Client: The target is a phosphotransferase from Dyella: MLALPQQIEAKQLYALIPHQGPMMLLDRVEAWDGAKIVCSATSHLDEHNPLKVNGRLSYIHVIEYGAQAAAIHLAINAVDTKTPMVGHKKLAPVATAYLAVTRNFSFEEGYLDAHPDTRLMLTSEVVLVGPRIYQYRVNGTINGKTVAEGTISLVTDDIED

The starting binder is: QEIKQWFNIDYGPLYALVTMKDEDGKKTSALVIFRLEDFSKEEQKEFAEELKEFLESREFKSEDEAIEAMINFYREFRKRLR

Predicted complex (target, then binder):
């Protein structure tokens, strides 16, 4: 019985989530299990990163990187039926978040683009799995130091009143 | 209360951050990320401008109040366009 490899080029998994072109921010999956995923990226060094405002890439955008890592974690679990998602049963594989809501978010003032020759590390860990909502704890680090972290809720397109 | 938005109309989601003081006077923040890819470019621009005006016209005393207001704004905006 073969499990999926622990290290996966992220572009192979972007076919399963809606992000395209320059919004494919992550380079690879470094490690994962049923509870969490670790990804890495160098796109914070890309001059044309689509999240830049006035040429700068604020630490707040770690949340989008972490949300993509969470989406990839969901996609891996939809493909690999041998690694069940922590908590509830797996949901339909094509569900995508249309809205991300954060709680307890903290970040240092600063910019990701100010760290040349670095790799941005994203850890997204499952907090809750429900029928129309997924919660992850997201942490972004550069050189082992957290630059932003928080909890995100990924809400699907049938947002209740 | 302070409002910050980050939006790249060509490729990015819209980030809306509201920083406020809660009922106890403590500083707190609410962040919502709106994915607008299924809107037209004109709709995306209109959404960003209207959201900023909406948030600037209101005072929030908790994260939950601010988040609920932004989600409700999104739902109401979407109804008008679709």
């Amino acid at each position: 019985m073969l499990a999926l490899p622990q290290q996966i080029e992220a572009k192979q998994l972007y076919a399963l989530i809606p992000h395209q072109g320059p919004m494919m921010l992550l380079d690879r999956v470094e490690a994962w299990d049923g509870a969490k995923i670790v990804c890495s990226a160098t796109s914070h060094l890309d001059e044309h990163n689509p999240l830049k405002v006035n040429g700068r890439l604020s630490y707040i955008h770690v949340i989008e990187y972490g949300a993509q890592a969470a989406a990839i974690h969901l996609a891996i679990n939809a493909v690999d039926t041998k690694t069940p998602m922590v908590g509830h049963k797996k949901l339909a594989p094509v569900a995508t978040a249309y809205l991300a809501v954060t709680r307890n978010f903290s970040f240092e003032e600063g910019y990701l683009d100010a760290h040349p020759d670095t790799r941005l590390m994203l850890t997204s860990e499952v907090v809750l799995v429900g029928p129309r909502i997924y919660q992850y704890r997201v942490n972004g680090t550069i050189n082992g130091k957290t630059v932003a972290e928080g909890t995100i809720s990924l809400v699907t397109d049938d947002i209740e009143d | 209360q302070e409002i910050k938005q980050w939006f790249n109309i060509d490729y990015g989601p819209l980030y809306a951050l509201v920083t406020m003081k809660d009922e106890d006077g403590k500083k707190t923040s609410a962040l919502v990320i709106f994915r607008l890819e299924d809107f037209s470019k004109e709709e995306q621009k209109e959404f960003a401008e209207e959201l900023k005006e909406f948030l600037e016209s209101r005072e929030f005393k908790s994260e939950d109040e601010a988040i609920e207001a932004m989600i409700n704004f999104y739902r109401e905006f979407r109804k008008r366009l679709r």

Consultant: All structures and binding effects here are computed estimates that would need testing at the bench.

Client: Do Y15F and I67N weaken the predicted interaction between binder and target?

Consultant: No, the predicted interaction tightens greatly. Binder Y15, on the second strand, lies against target H61 and E64. Phenylalanine also reaches target L51 and I63, so dropping the hydroxyl may suit this partly hydrophobic patch. On the second helix, N67 keeps isoleucine's contact with target V101 and adds a hydrogen bond to the T102 backbone. Binder R35 also gains a salt bridge with target E64. The edits share the credit, and both carry forward in the new parent.

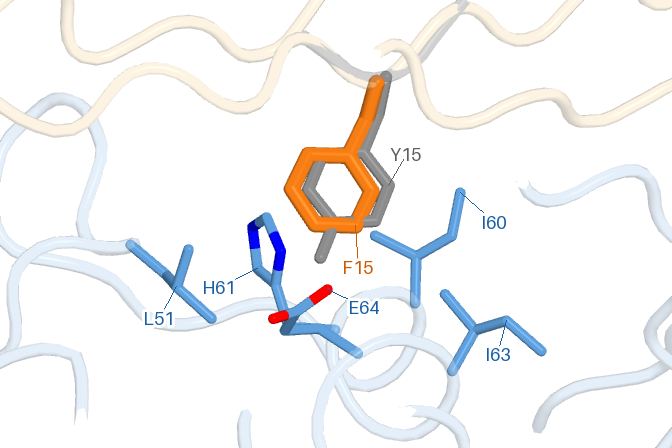
Y15F near target L51, I60, H61, I63 and E64, with the old side chain gray, the new one orange and target residues blue. Only one of the repeated predictions is pictured each time, with dashes for its possible hydrogen bonds; the text counts only contacts that most of the models share.

Client: Is the F7K and R35K variant predicted to bind less well than the parent?

Consultant: Yes, much weaker binding is predicted, so the parent stays. Binder F7 only grazes target V53, and lysine finds no lasting contact. On the third strand, K35 keeps arginine's backbone pairing with target Y98 and hydrogen-bonds to H19, but loses the E64 salt bridge. Positive charge alone may not suffice, though F7K could also contribute.

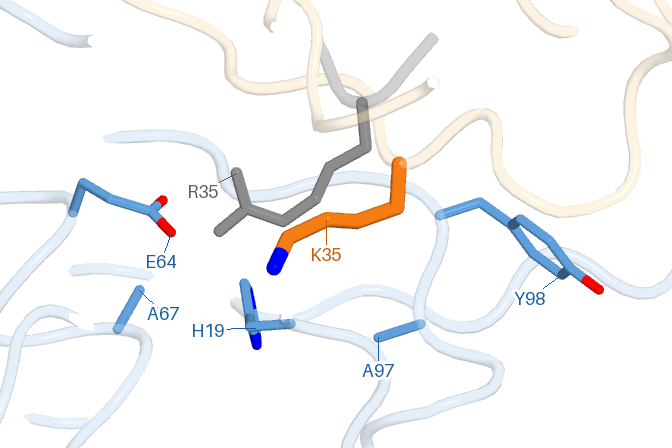
R35K near target H19, E64, A97 and Y98.

Client: Do L31W, F34L and D64N reduce the binder's modelled hold on the target?

Consultant: Yes, the modelled hold is sharply reduced, and they are dropped. In the parent, L31 nestles against target I60, I63, T102 and F105, F34 covers target L99, and D64 forms a salt bridge with target R103. The variant cannot be placed reliably, so crowding by tryptophan and the lost charge are only possible explanations.

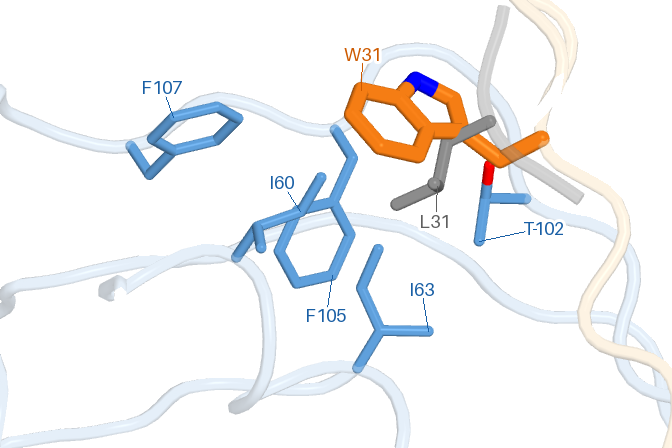
L31W near target I60, I63, T102, F105 and F107.

Client: Should I expect W6T to leave binding intact, or change it?

Consultant: Expect a large change for the worse, leaving the parent in place. On the binder's first strand, W6 spans target V53, I60 and H61. Threonine reaches only H61, probably being too small to cover the hydrophobic surface beside it.

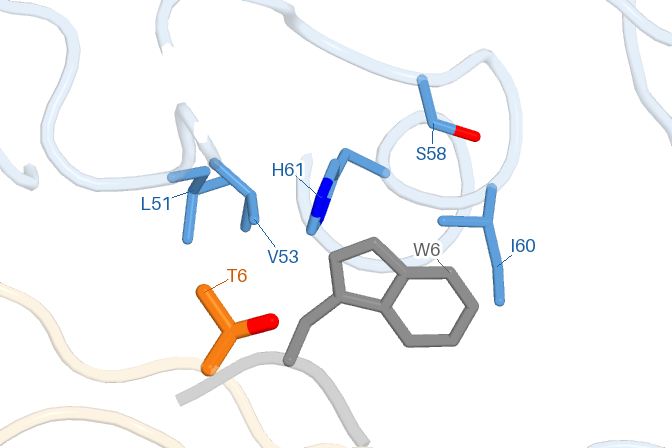
W6T near target V53, I60 and H61.

Client: Is predicted binding tighter or looser after V32Y, N67E and Y74M?

Consultant: It is predicted to be looser, so none is kept. Binder Y32 touches target V101, as valine does. E67 trades the hydrogen bond to target T102 for a salt bridge with R103, and M74 keeps target Y98 but loses L99. The binder also shifts, giving up contacts at W6, N8 and F15 and bringing its R75 near the target's like-charged R132. The new salt bridge does not appear to compensate.

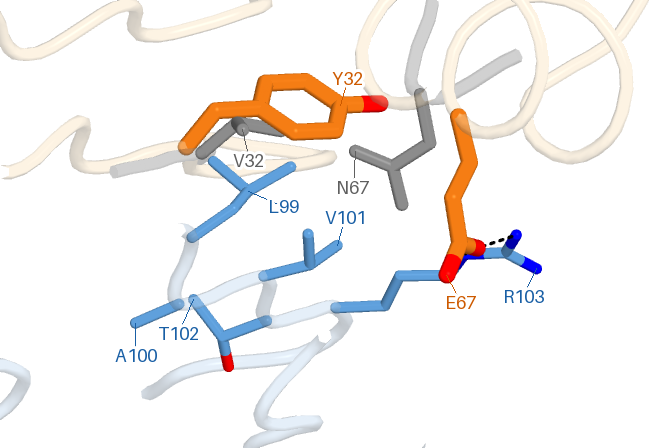
N67E and V32Y near target V101, T102 and R103.

Client: Do R35L, Y74V and R75H weaken the computed interaction?

Consultant: Yes, the computed interaction is far weaker, and the parent stands. Leucine cannot reproduce binder R35's salt bridge with target E64, and valine is much smaller than Y74, which covers target Y98 and L99. Binder R75 only brushes target D158. No dependable placement emerges, so the new contacts are unknown and blame cannot be divided.

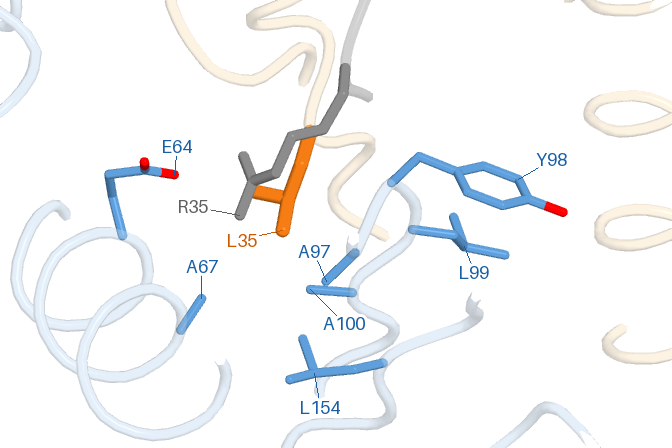
R35L near target E64, A97, Y98 and L99.

Client: Is the P13I variant predicted to bind less well than the parent?

Consultant: No, better binding is predicted, and it becomes the parent. On the binder's second strand, proline touches target M23, whereas isoleucine lies against L51 and E64. Binder F15 gains target I60 and binder I33 gains target E64, although binder L17 and Y74 each lose a contact. Isoleucine plausibly fits this surface better, and it favors strand geometry more than proline does.

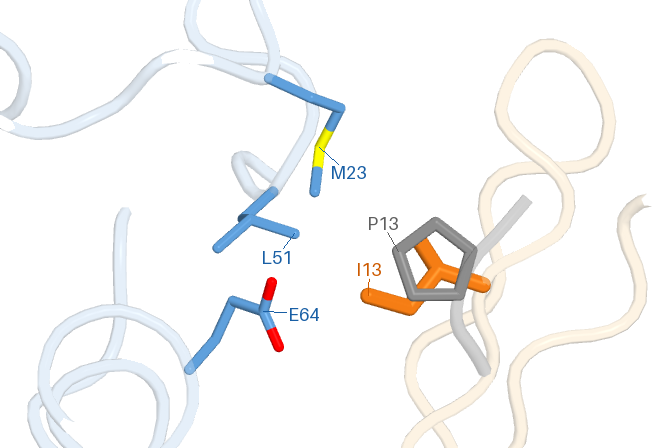
P13I near target M23, L51 and E64.

Client: Does Y11E reduce the modelled hold?

Consultant: Yes, the modelled hold is greatly reduced, so Y11 stays. From a binder loop, its ring rests on target P22, M23 and P50. Glutamate loses P22, and binder I13 and L17 lose contacts too. This nonpolar patch likely prefers a broad ring to a charge.

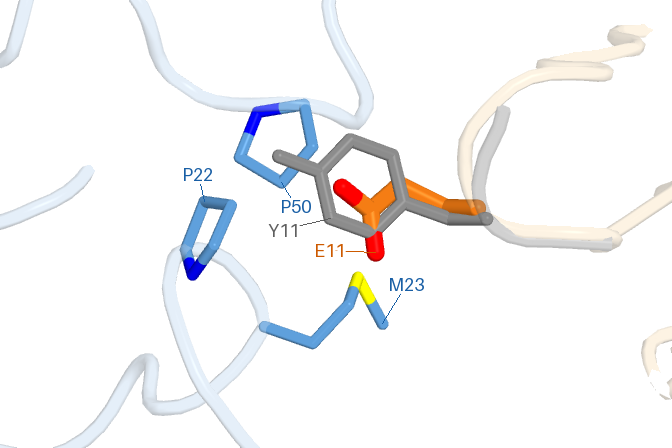
Y11E near target P22, M23 and P50.

Client: Should I expect W6Y, S29H and D38K to leave binding intact, or change it?

Consultant: Expect a change for the better, and all three enter the parent. Binder Y6 keeps tryptophan's contacts with target V53, I60 and H61 and adds S58. On the third strand, H29 settles against target F107, which serine hardly reaches. In a loop, K38 has no stable contact, where aspartate skims target Y98. The added packing may explain the gain, but no edit is isolated.

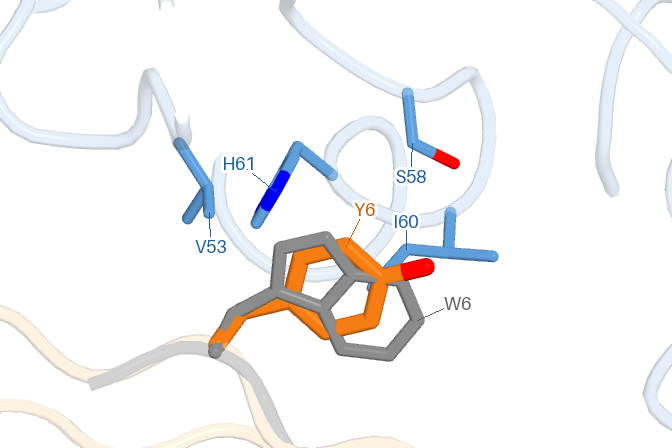
W6Y near target V53, S58, I60 and H61.

Client: Is predicted binding tighter or looser after Y6L?

Consultant: The prediction is looser, and Y6 remains. Leucine keeps none of tyrosine's target contacts. Binder F7 takes over target V53 and H61, but binder I13, F15 and L17 lose their usual partners L51, I60 and F107. Hydrophobicity alone seems insufficient without a large ring.

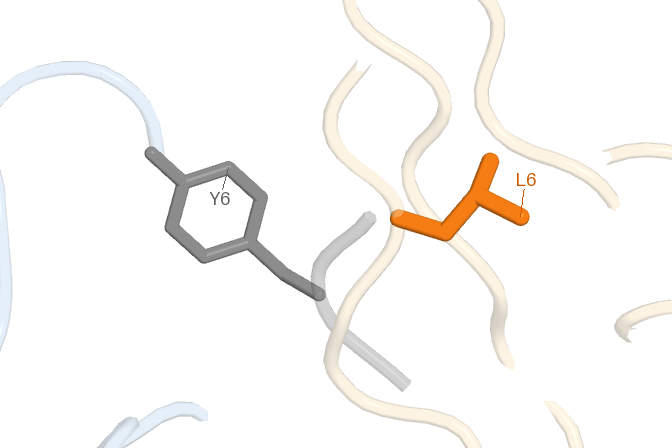
Y6L, with the old binder laid onto the new pose and no target residue close enough to draw.

Client: Do F7L, Y11I and R78K weaken the predicted interaction?

Consultant: Yes, the predicted interaction weakens, and they are set aside. Binder position 7 has no persistent contact either way. I11, like glutamate earlier, keeps target M23 and P50 but misses P22. On the second helix, K78 preserves the salt bridge with target D158 but not arginine's packing against it. Either loss could matter.

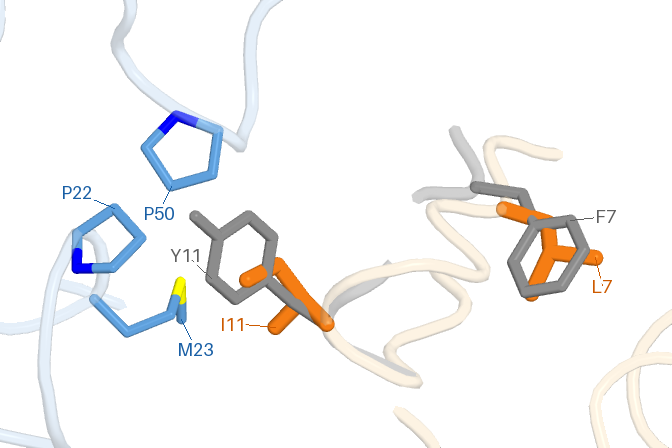
Y11I and F7L, with target P22, M23 and P50.

Client: Is the R35I variant expected to bind less well than the parent?

Consultant: Yes, far weaker binding is expected, so R35 stays. Isoleucine keeps the backbone pairing with target Y98 and touches A97, but loses T96 and the E64 salt bridge. New salt bridges from binder K38 and R78 to target D157 do not make up for it. This lone edit suggests that arginine's reach and charged tip matter, consistent with the lysine and leucine variants.

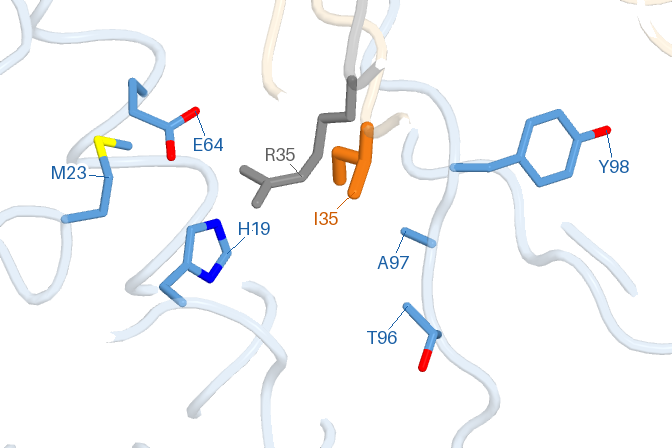
R35I near target E64, T96, A97 and Y98.

Client: Do Y6H and Y11T reduce the modelled hold?

Consultant: Yes, the modelled hold is reduced, and the parent is unchanged. Binder H6 retains only target V53, losing S58, I60 and H61, while T11 loses target P22. Both replacements are smaller and probably cover too little surface, even though histidine is aromatic.

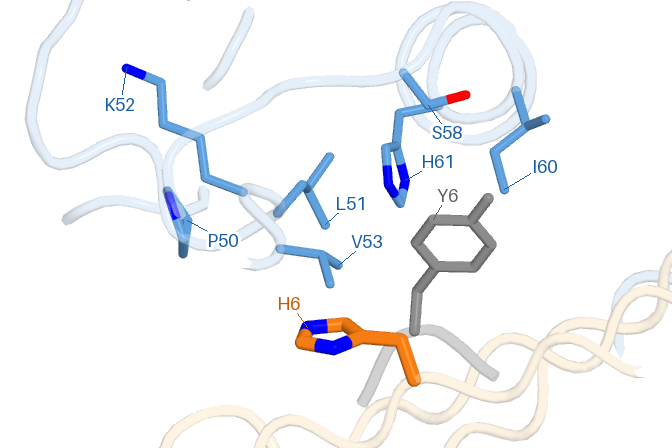
Y6H near target V53, S58, I60 and H61.

Client: Should I expect K4E, F15M and R82Q to leave binding intact, or change it?

Consultant: Expect a change for the worse, so none carries forward. Binder positions 4 and 82 make no lasting target contact before or after. M15 keeps target I60 and H61 but loses phenylalanine's contacts with L51 and E64. The missing ring is the likeliest cause, although both other edits remove positive charge and could contribute.

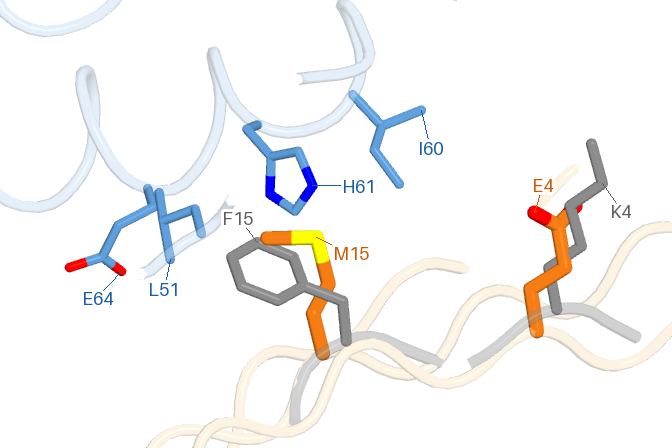
F15M and K4E, with target L51, I60, H61 and E64.

Client: Is predicted binding tighter or looser after Y6W, I13P and H29S?

Consultant: It is predicted to be much looser, and the parent is retained. These edits restore starting residues. Binder W6 loses target S58, P13 returns to target M23 from L51 and E64, and S29 gives up target F107. That supports Y6, I13 and H29 as a group.

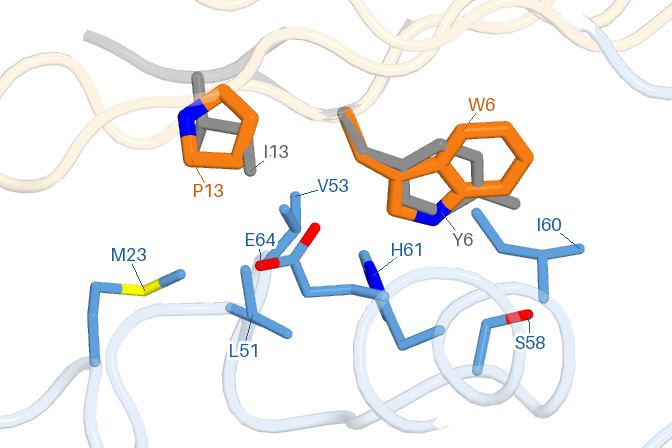
Y6W and I13P near target M23, L51, S58 and E64.

Client: Which design is best overall?

Consultant: The one carrying W6Y, P13I, Y15F, S29H, D38K and I67N. It is predicted to bind far better than the start, with a confidently modelled interface: QEIKQYFNIDYGILFALVTMKDEDGKKTHALVIFRLEKFSKEEQKEFAEELKEFLESREFKSEDEANEAMINFYREFRKRLR

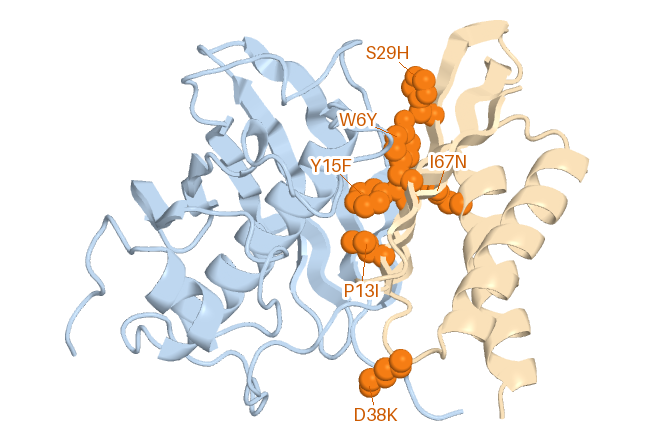
The final complex, with the target pale blue, the binder pale orange and side chains that differ from the start as orange spheres.

Client: What does this target want from a binder?

Consultant: The predictions favor a strand whose positions 31, 33 and 35 pair through the backbone with target T102, A100 and Y98. Leucine at 31 and isoleucine at 33 supply hydrophobic packing, and arginine at 35 reaches target E64.

Alongside it, they favor a large ring at binder position 6, with tyrosine in the best design, over target V53, I60 and H61. They also favor tyrosine at 11 on target P22, M23 and P50, and isoleucine at 13 and phenylalanine at 15 against target L51 and E64.

With less certainty, since these positions change only alongside others, they favor H29 against target F107, N67 at the target's T102 backbone, Y74 on target L99, and D64 and R78 pairing with target R103 and D158.

They argue against shrinking the rings at 6, 11 or 15, putting negative charge at 11 or proline at 13, and replacing R35, even when new salt bridges appear elsewhere.